# Mutating a minibinder against a DtxR family repressor

The target is a DtxR family iron (metal) dependent repressor from Thermocladium, or possibly one domain of it.

Target sequence: MLPSISRRELSYLLVIMNLSEESGKASISKIAKSIGVSPPSAYEEVNHLEKKSLVEKDVDGVTVTNEGRKAVSLLLSSHRIIETWLKNLGFTDEEACNLASQFDEYVPIQVVERLFDSLGKPSKCPHGLPIESPSQS

Starting minibinder: NKYRRRFIIRLKVNGKPFELPAGVAGKSKKEAKQAIKAMYLLIAYAYAPPEEREEALKKAKEAAKEFLKKQ

Structure prediction before any mutation:
Amino acid sequence: MLPSISRRELSYLLVIMNLSEESGKASISKIAKSIGVSPPSAYEEVNHLEKKSLVEKDVDGVTVTNEGRKAVSLLLSSHRIIETWLKNLGFTDEEACNLASQFDEYVPIQVVERLFDSLGKPSKCPHGLPIESPSQS
Amino acid sequence: NKYRRRFIIRLKVNGKPFELPAGVAGKSKKEAKQAIKAMYLLIAYAYAPPEEREEALKKAKEAAKEFLKKQ
Repeated sequence: MLPSISRRELSYLLVIMNLSEESGKASISKIAKSIGVSPPSAYEEVNHLEKKSLVEKDVDGVTVTNEGRKAVSLLLSSHRIIETWLKNLGFTDEEACNLASQFDEYVPIQVVERLFDSLGKPSKCPHGLPIESPSQS
Repeated sequence: NKYRRRFIIRLKVNGKPFELPAGVAGKSKKEAKQAIKAMYLLIAYAYAPPEEREEALKKAKEAAKEFLKKQ
């Protein structure tokens, strides 16, 4: 099974989460400005995310659902696990991040789980960020 | 990223055939090819039996040197 979100969806969810923490809500205009797209484009993508139950819209703005938070955590864990392996091959932090970004959304979760186990279940990525097990929420 | 490719990786897990839908995205054909190679090396390492794991890592390190030389 592939991860449930793409990197474009990840970018939106991270922006919405960050804006919600700063101001209590994420408006379409603030989302568009942070992503660097037009408000209509941001509106269309937010509607897409809502159809996938990853966000909720209300009169005060956009928030990320529990399912959206789980999907973000899963792709971030995949990215960090893949980076860890690439660092073991001799890539720098920047090289590992850039290379992992090119395919992490396309690596099936069962492969990431296998890789995580083969690496000895590392607790932190090369950037010092925690790694959560891909087999749990 | 204007170079997107989807493909199926075919391998055996515990002697049984297993297919993985996969893909890559890159800014150039070169980046996409590098990502494909990295993904194949990752899968080979992830599925290596414990007794073959160090050899699989050694092979992956040797292949990674080729990526660095092409800079």

Every structure and binding change here is computed, not measured.

## L42K and L68V

Binder Leu42, in helix 1, nestles against target Ile82, Trp85, Phe103 and Leu115, while Leu68, in helix 2, meets target Phe91. Do L42K and L68V weaken or strengthen predicted binding?

Result: They weaken it greatly, and no reliable bound structure emerges. Burying a charged lysine among hydrophobic residues is probably costly, though L68V may contribute. The starting design remains the template, the best design so far.

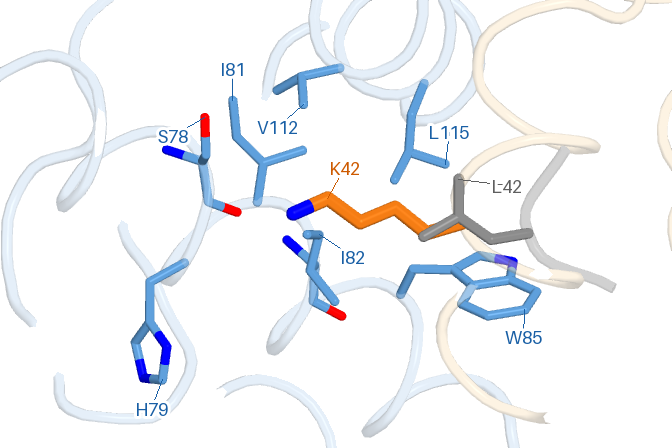
L42K, overlaid on the template's pose near target Ile82, Trp85 and Leu115, with the old side chain gray, the new one orange and target residues blue. Here and below, any dashes link polar atoms that lie close in one sampled model; a bond that most other predictions lack is treated as absent in the text.

## M39L and L42F

Binder Met39 rests on target Phe103 and Val107, one helical turn from Leu42. How do M39L and L42F change predicted affinity?

Result: It falls sharply, and the binder cannot be placed with confidence. Both replacements are hydrophobic, so shape is the likelier problem.

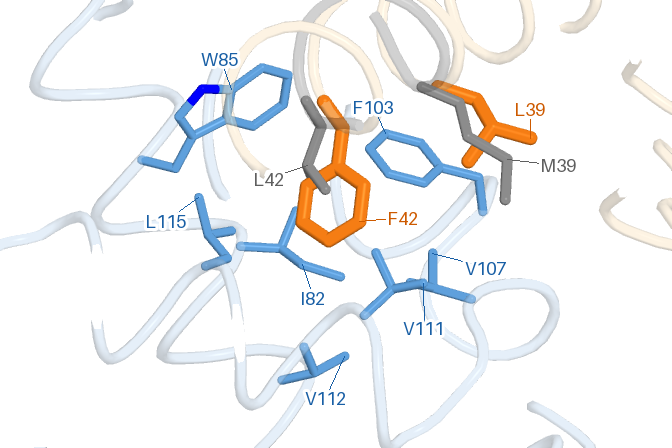
M39L and L42F beside target Trp85, Phe103 and Val107.

## L41A and F67Y

Binder Leu41 in helix 1 touches target Trp85, and Phe67 in helix 2 touches target Phe91. What should L41A and F67Y do to target engagement?

Result: Predicted engagement is much weaker. Ala41 hardly reaches Trp85, and Tyr67 lies against target Leu99 and Gln102 instead. Losing either hydrophobic contact could be responsible.

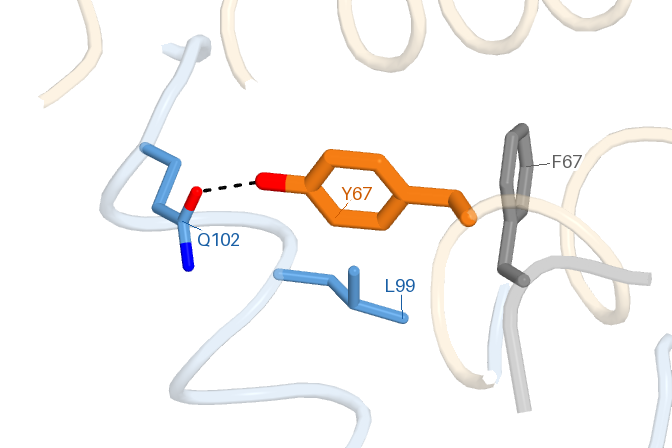
F67Y near target Leu99 and Gln102, with the old binder overlaid on the new pose.

## L57Y

Binder Leu57, in helix 2, only grazes target Trp85 and Leu89. Does L57Y compromise predicted binding?

Result: No, it roughly matches the template, which stays. Tyr57 contacts Leu89 and hydrogen-bonds to the backbone of target Asn88. These gains may be offset as binder Leu41 leaves Trp85 and hydrogen bonds to target Ser118 disappear.

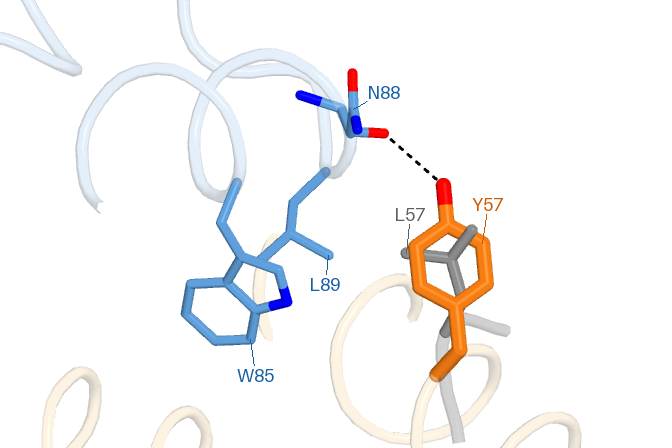
L57Y beside target Trp85, Asn88 and Leu89.

## E31S

Binder Glu31, in helix 1, brushes target Gln102. How does the E31S mutant stack up against the template on predicted binding?

Result: Roughly level, so it is not kept. Ser31 hydrogen-bonds to Gln102, but such a bond may simply replace one with water.

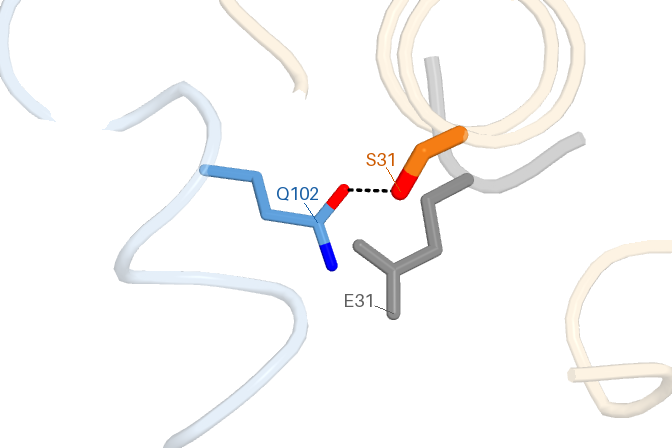
E31S beside target Gln102.

## L42F and R53Q

Binder Leu42 sits in the hydrophobic patch around target Trp85, and Arg53, in helix 2, leans on target Ser118. Do L42F and R53Q give a firmer predicted grip?

Result: No, a far looser one, with no dependable docking arrangement. Both mutants containing L42F fare badly, suggesting that the ring fits poorly, although neither isolates it.

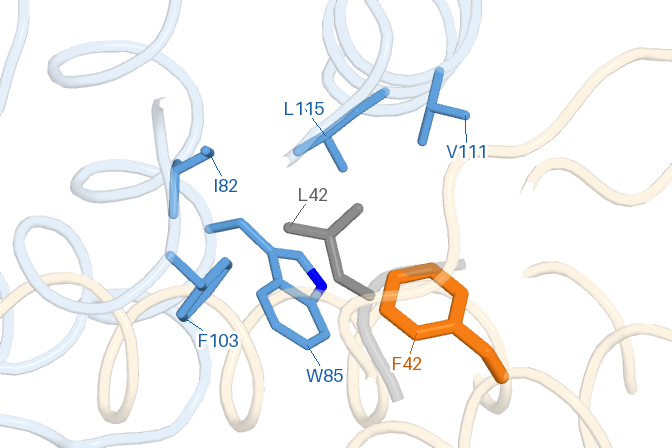
L42F overlaid on the template's pose near target Ile82, Trp85 and Phe103.

## G23V and L42A

Binder Gly23, in strand 2, skims target Phe103 and Tyr106, while binder Leu42 reaches target Ile82, Trp85, Phe103 and Leu115. Do G23V and L42A weaken or strengthen predicted binding?

Result: They weaken it greatly. Val23 gains contact with Tyr106, but Ala42 keeps only Trp85. Alanine probably leaves a cavity that the added contacts elsewhere cannot repay.

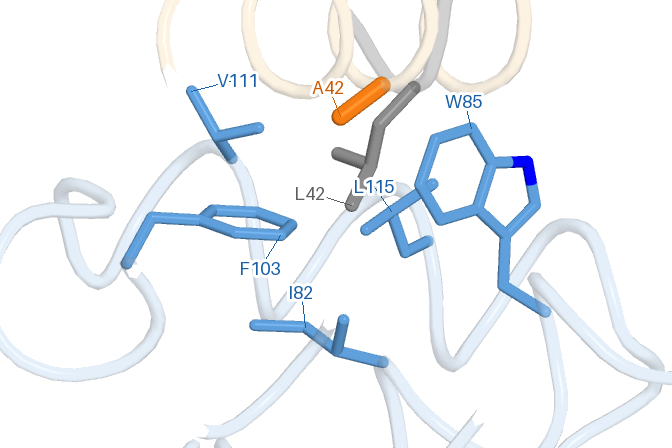
L42A among target Ile82, Trp85, Phe103 and Leu115.

## A38P and Y45W

In helix 1, binder Ala38 touches target Leu99 and Phe103. Binder Tyr45 lies against target Trp85, Leu115 and Ser118, hydrogen-bonding to the serine's backbone. How does predicted affinity respond to A38P and Y45W?

Result: It falls. Pro38 only grazes Leu99, and Trp45 keeps Trp85 and Leu115 but loses Ser118. Proline may distort the helix, and tryptophan lacks tyrosine's hydroxyl; either could matter.

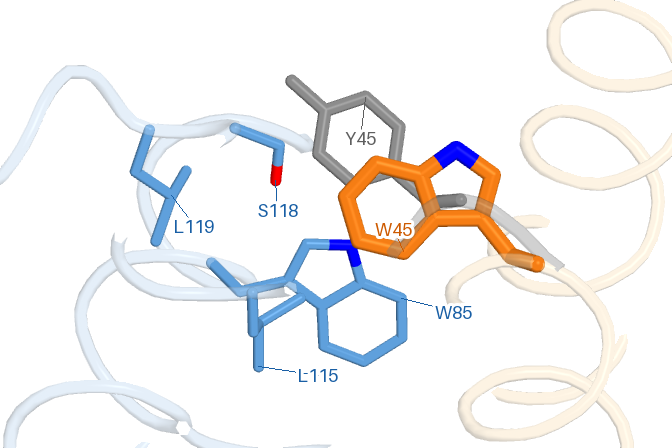
Y45W beside target Trp85, Leu115 and Ser118.

## A25L and A38L

Binder Ala25, in strand 2, shares a backbone-to-backbone hydrogen bond with target Gln102, and Ala38 faces target Leu99 and Phe103. What do A25L and A38L mean for target engagement?

Result: Predicted engagement is stronger, and this mutant becomes the template. Leu38 adds target Leu86 to its contacts, and binder Phe18 meets target Val111. Leu25 makes no lasting contact, so better filling at position 38 is a plausible, unproven cause.

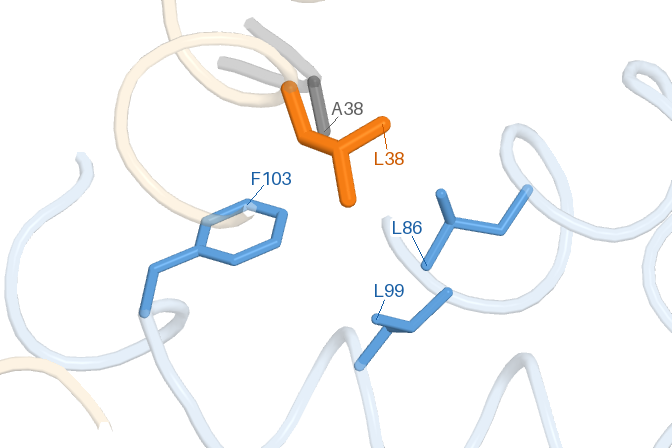
A38L among target Leu86, Leu99 and Phe103.

## Q34E and M39Q

In helix 1, binder Gln34 brushes target Gln102, and Met39 now rests on target Phe103 and Tyr106. Do Q34E and M39Q compromise predicted binding?

Result: No, it holds about steady, and the template stays. Glu34 has no stable partner, while Gln39 retains Phe103. Gains and losses elsewhere appear to balance.

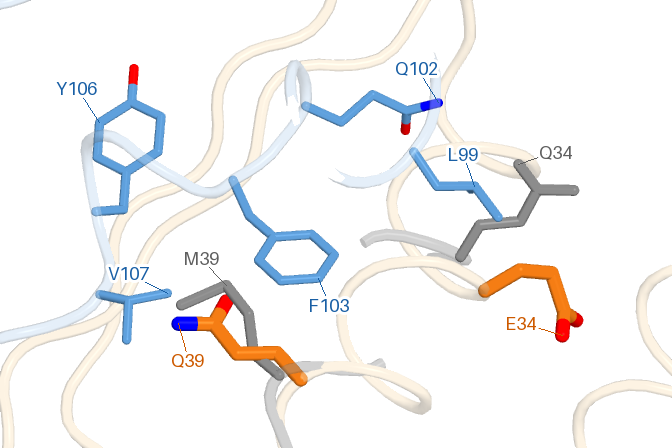
Q34E and M39Q near target Gln102, Phe103 and Tyr106.

## G26S and A46Y

Binder Gly26, in strand 2, has no regular target contact. Ala46, in helix 1, tucks against target Arg114 and Leu115, its backbone hydrogen-bonding to target Arg114 and Ser118. Where do G26S and A46Y put predicted binding relative to the template?

Result: Far behind. Ser26 hydrogen-bonds to target Gln102, while Tyr46 contacts target Val111 and Arg114 but loses the backbone bonds. Its bulk may push the helix away.

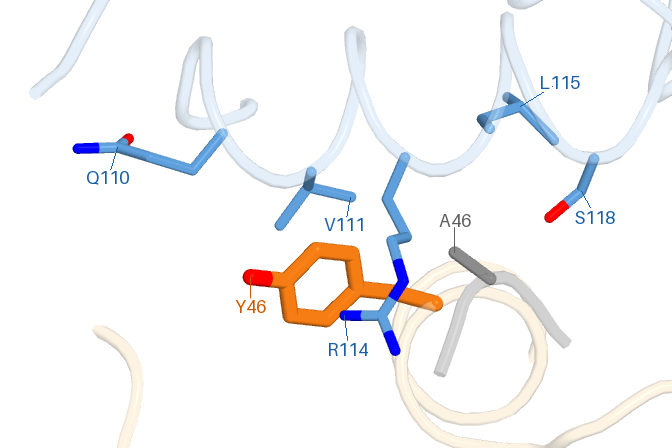
A46Y near target Val111, Arg114 and Ser118.

## A46Y

Binder Ala46, close against target Arg114 and Leu115, now changes alone. Is A46Y predicted to hold the target more firmly?

Result: No, much less firmly, and no convincing complex forms. This mutation is enough to do the damage, probably because the site has little room for a ring.

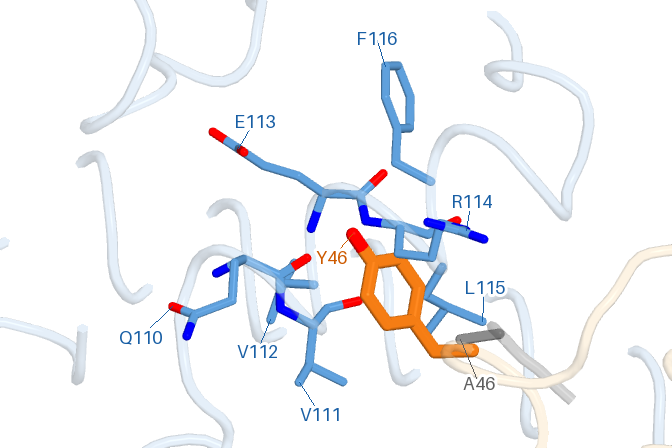
A46Y overlaid on the template's pose near target Val111, Arg114 and Leu115.

## L25A and K37Y

Neither binder Leu25 in strand 2 nor Lys37 in helix 1 touches the target consistently. What happens to predicted affinity with L25A and K37Y?

Result: It rises, and both mutations enter the template. Restored Ala25 regains its backbone bond with target Gln102 and touches target Tyr106, which binder Arg4 and Arg6 also engage. Alanine may let the strand settle closer. Tyr37 has no steady partner, so contacts do not explain any part it plays.

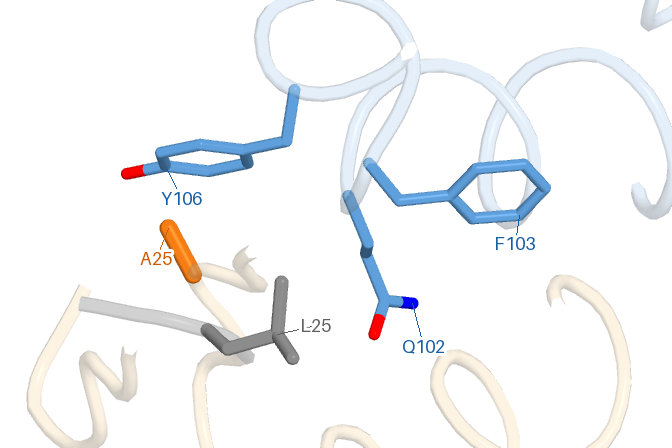
L25A beside target Gln102, Phe103 and Tyr106.

## M39Q

Binder Met39 still lies against target Phe103 and Tyr106. What should M39Q alone do to target engagement?

Result: Predicted engagement is stronger, giving a new template. Gln39 keeps Phe103, binder Pro21 meets target Pro108, and binder Lys27, in a loop, makes a backbone hydrogen bond to target Gln102. The benefit may come from this small rearrangement. The earlier neutral outcome included Q34E and a different template, so context seems to matter.

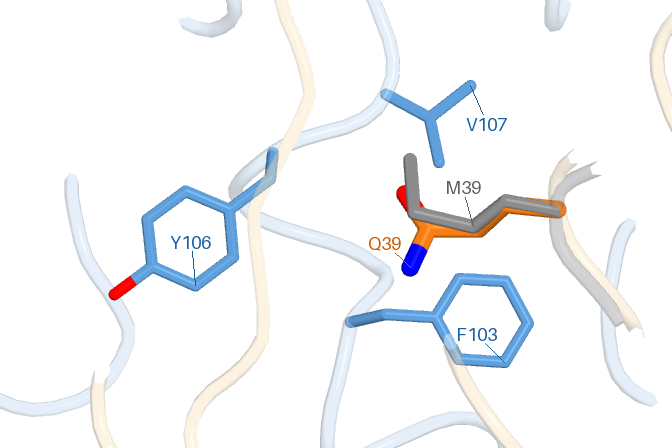
M39Q beside target Phe103, Tyr106 and Val107.

## A25S and I43V

Binder Ala25 holds its backbone bond with target Gln102, and Ile43, in helix 1, skims target Val111. Do A25S and I43V compromise predicted binding?

Result: No, it is about equal, and the template stays. Ser25 preserves the bond and touches target Tyr106, while Val43 remains marginal. Both mutations seem too conservative to matter much.

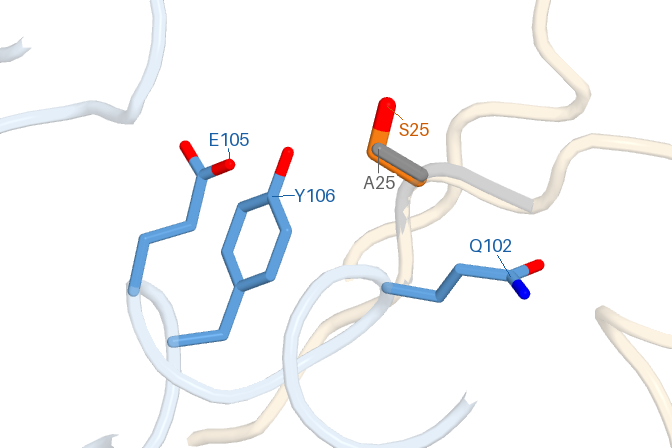
A25S near target Gln102, Glu105 and Tyr106.

## G26F and L38I

Binder Gly26 lightly touches target Gln102, and Leu38 now sits against target Trp85, Leu86 and Phe91. How does predicted binding with G26F and L38I compare with the template's?

Result: It is far behind. Ile38 trades Leu86 for target Phe103, Phe26 finds no stable partner, and binder Lys27 loses its bonds to target Asn98 and Gln102. Replacing flexible glycine may disturb the adjacent loop, or isoleucine's branching may suit the helix less well.

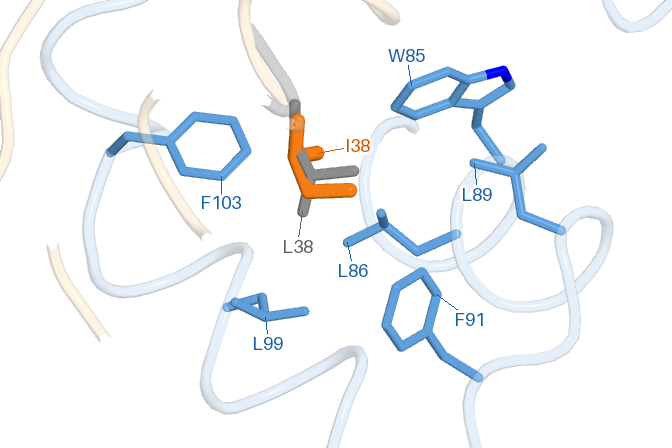
L38I among target Trp85, Leu86, Phe91 and Phe103.

## K37Y, A38L and M39Q together

The best design carries these three mutations and is predicted to bind far better than the start, with a confidently modelled interface.

Final sequence: NKYRRRFIIRLKVNGKPFELPAGVAGKSKKEAKQAIYLQYLLIAYAYAPPEEREEALKKAKEAAKEFLKKQ

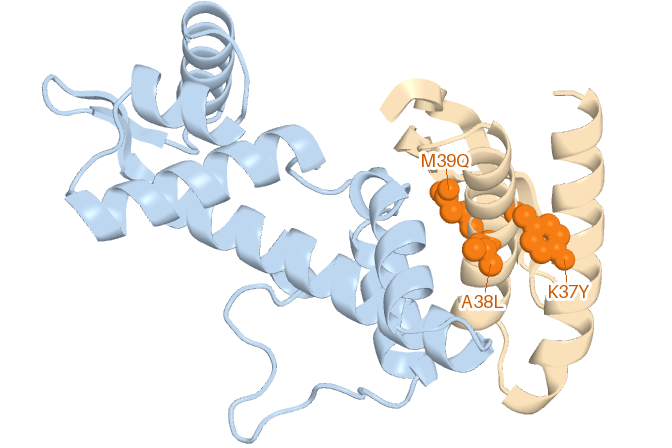
The final complex, with the target pale blue, the binder pale orange and the mutated side chains as orange spheres.

## What this target wants

The predictions favor a binder helix that covers the hydrophobic surface around target Trp85, Leu86, Phe91 and Leu115. Binder Leu38, Leu41, Leu42 and Tyr45 supply the packing, with Tyr47 reaching target Val111 and Arg114. A small alanine at binder position 46 appears to let the backbone bond to target Arg114 and Ser118.

Elsewhere in the binder, they favor glutamine at 39 beside target Phe103, at least in the final context, and alanine or serine at 25 beside target Gln102. Binder Lys27 and Glu31 add hydrogen bonds to target Asn98.

The clearest thing to avoid is tyrosine at binder position 46. Lysine, phenylalanine or alanine at 42 also looks costly, as may proline or isoleucine at 38, alanine at 41 and phenylalanine at 26, though each is seen only alongside another mutation.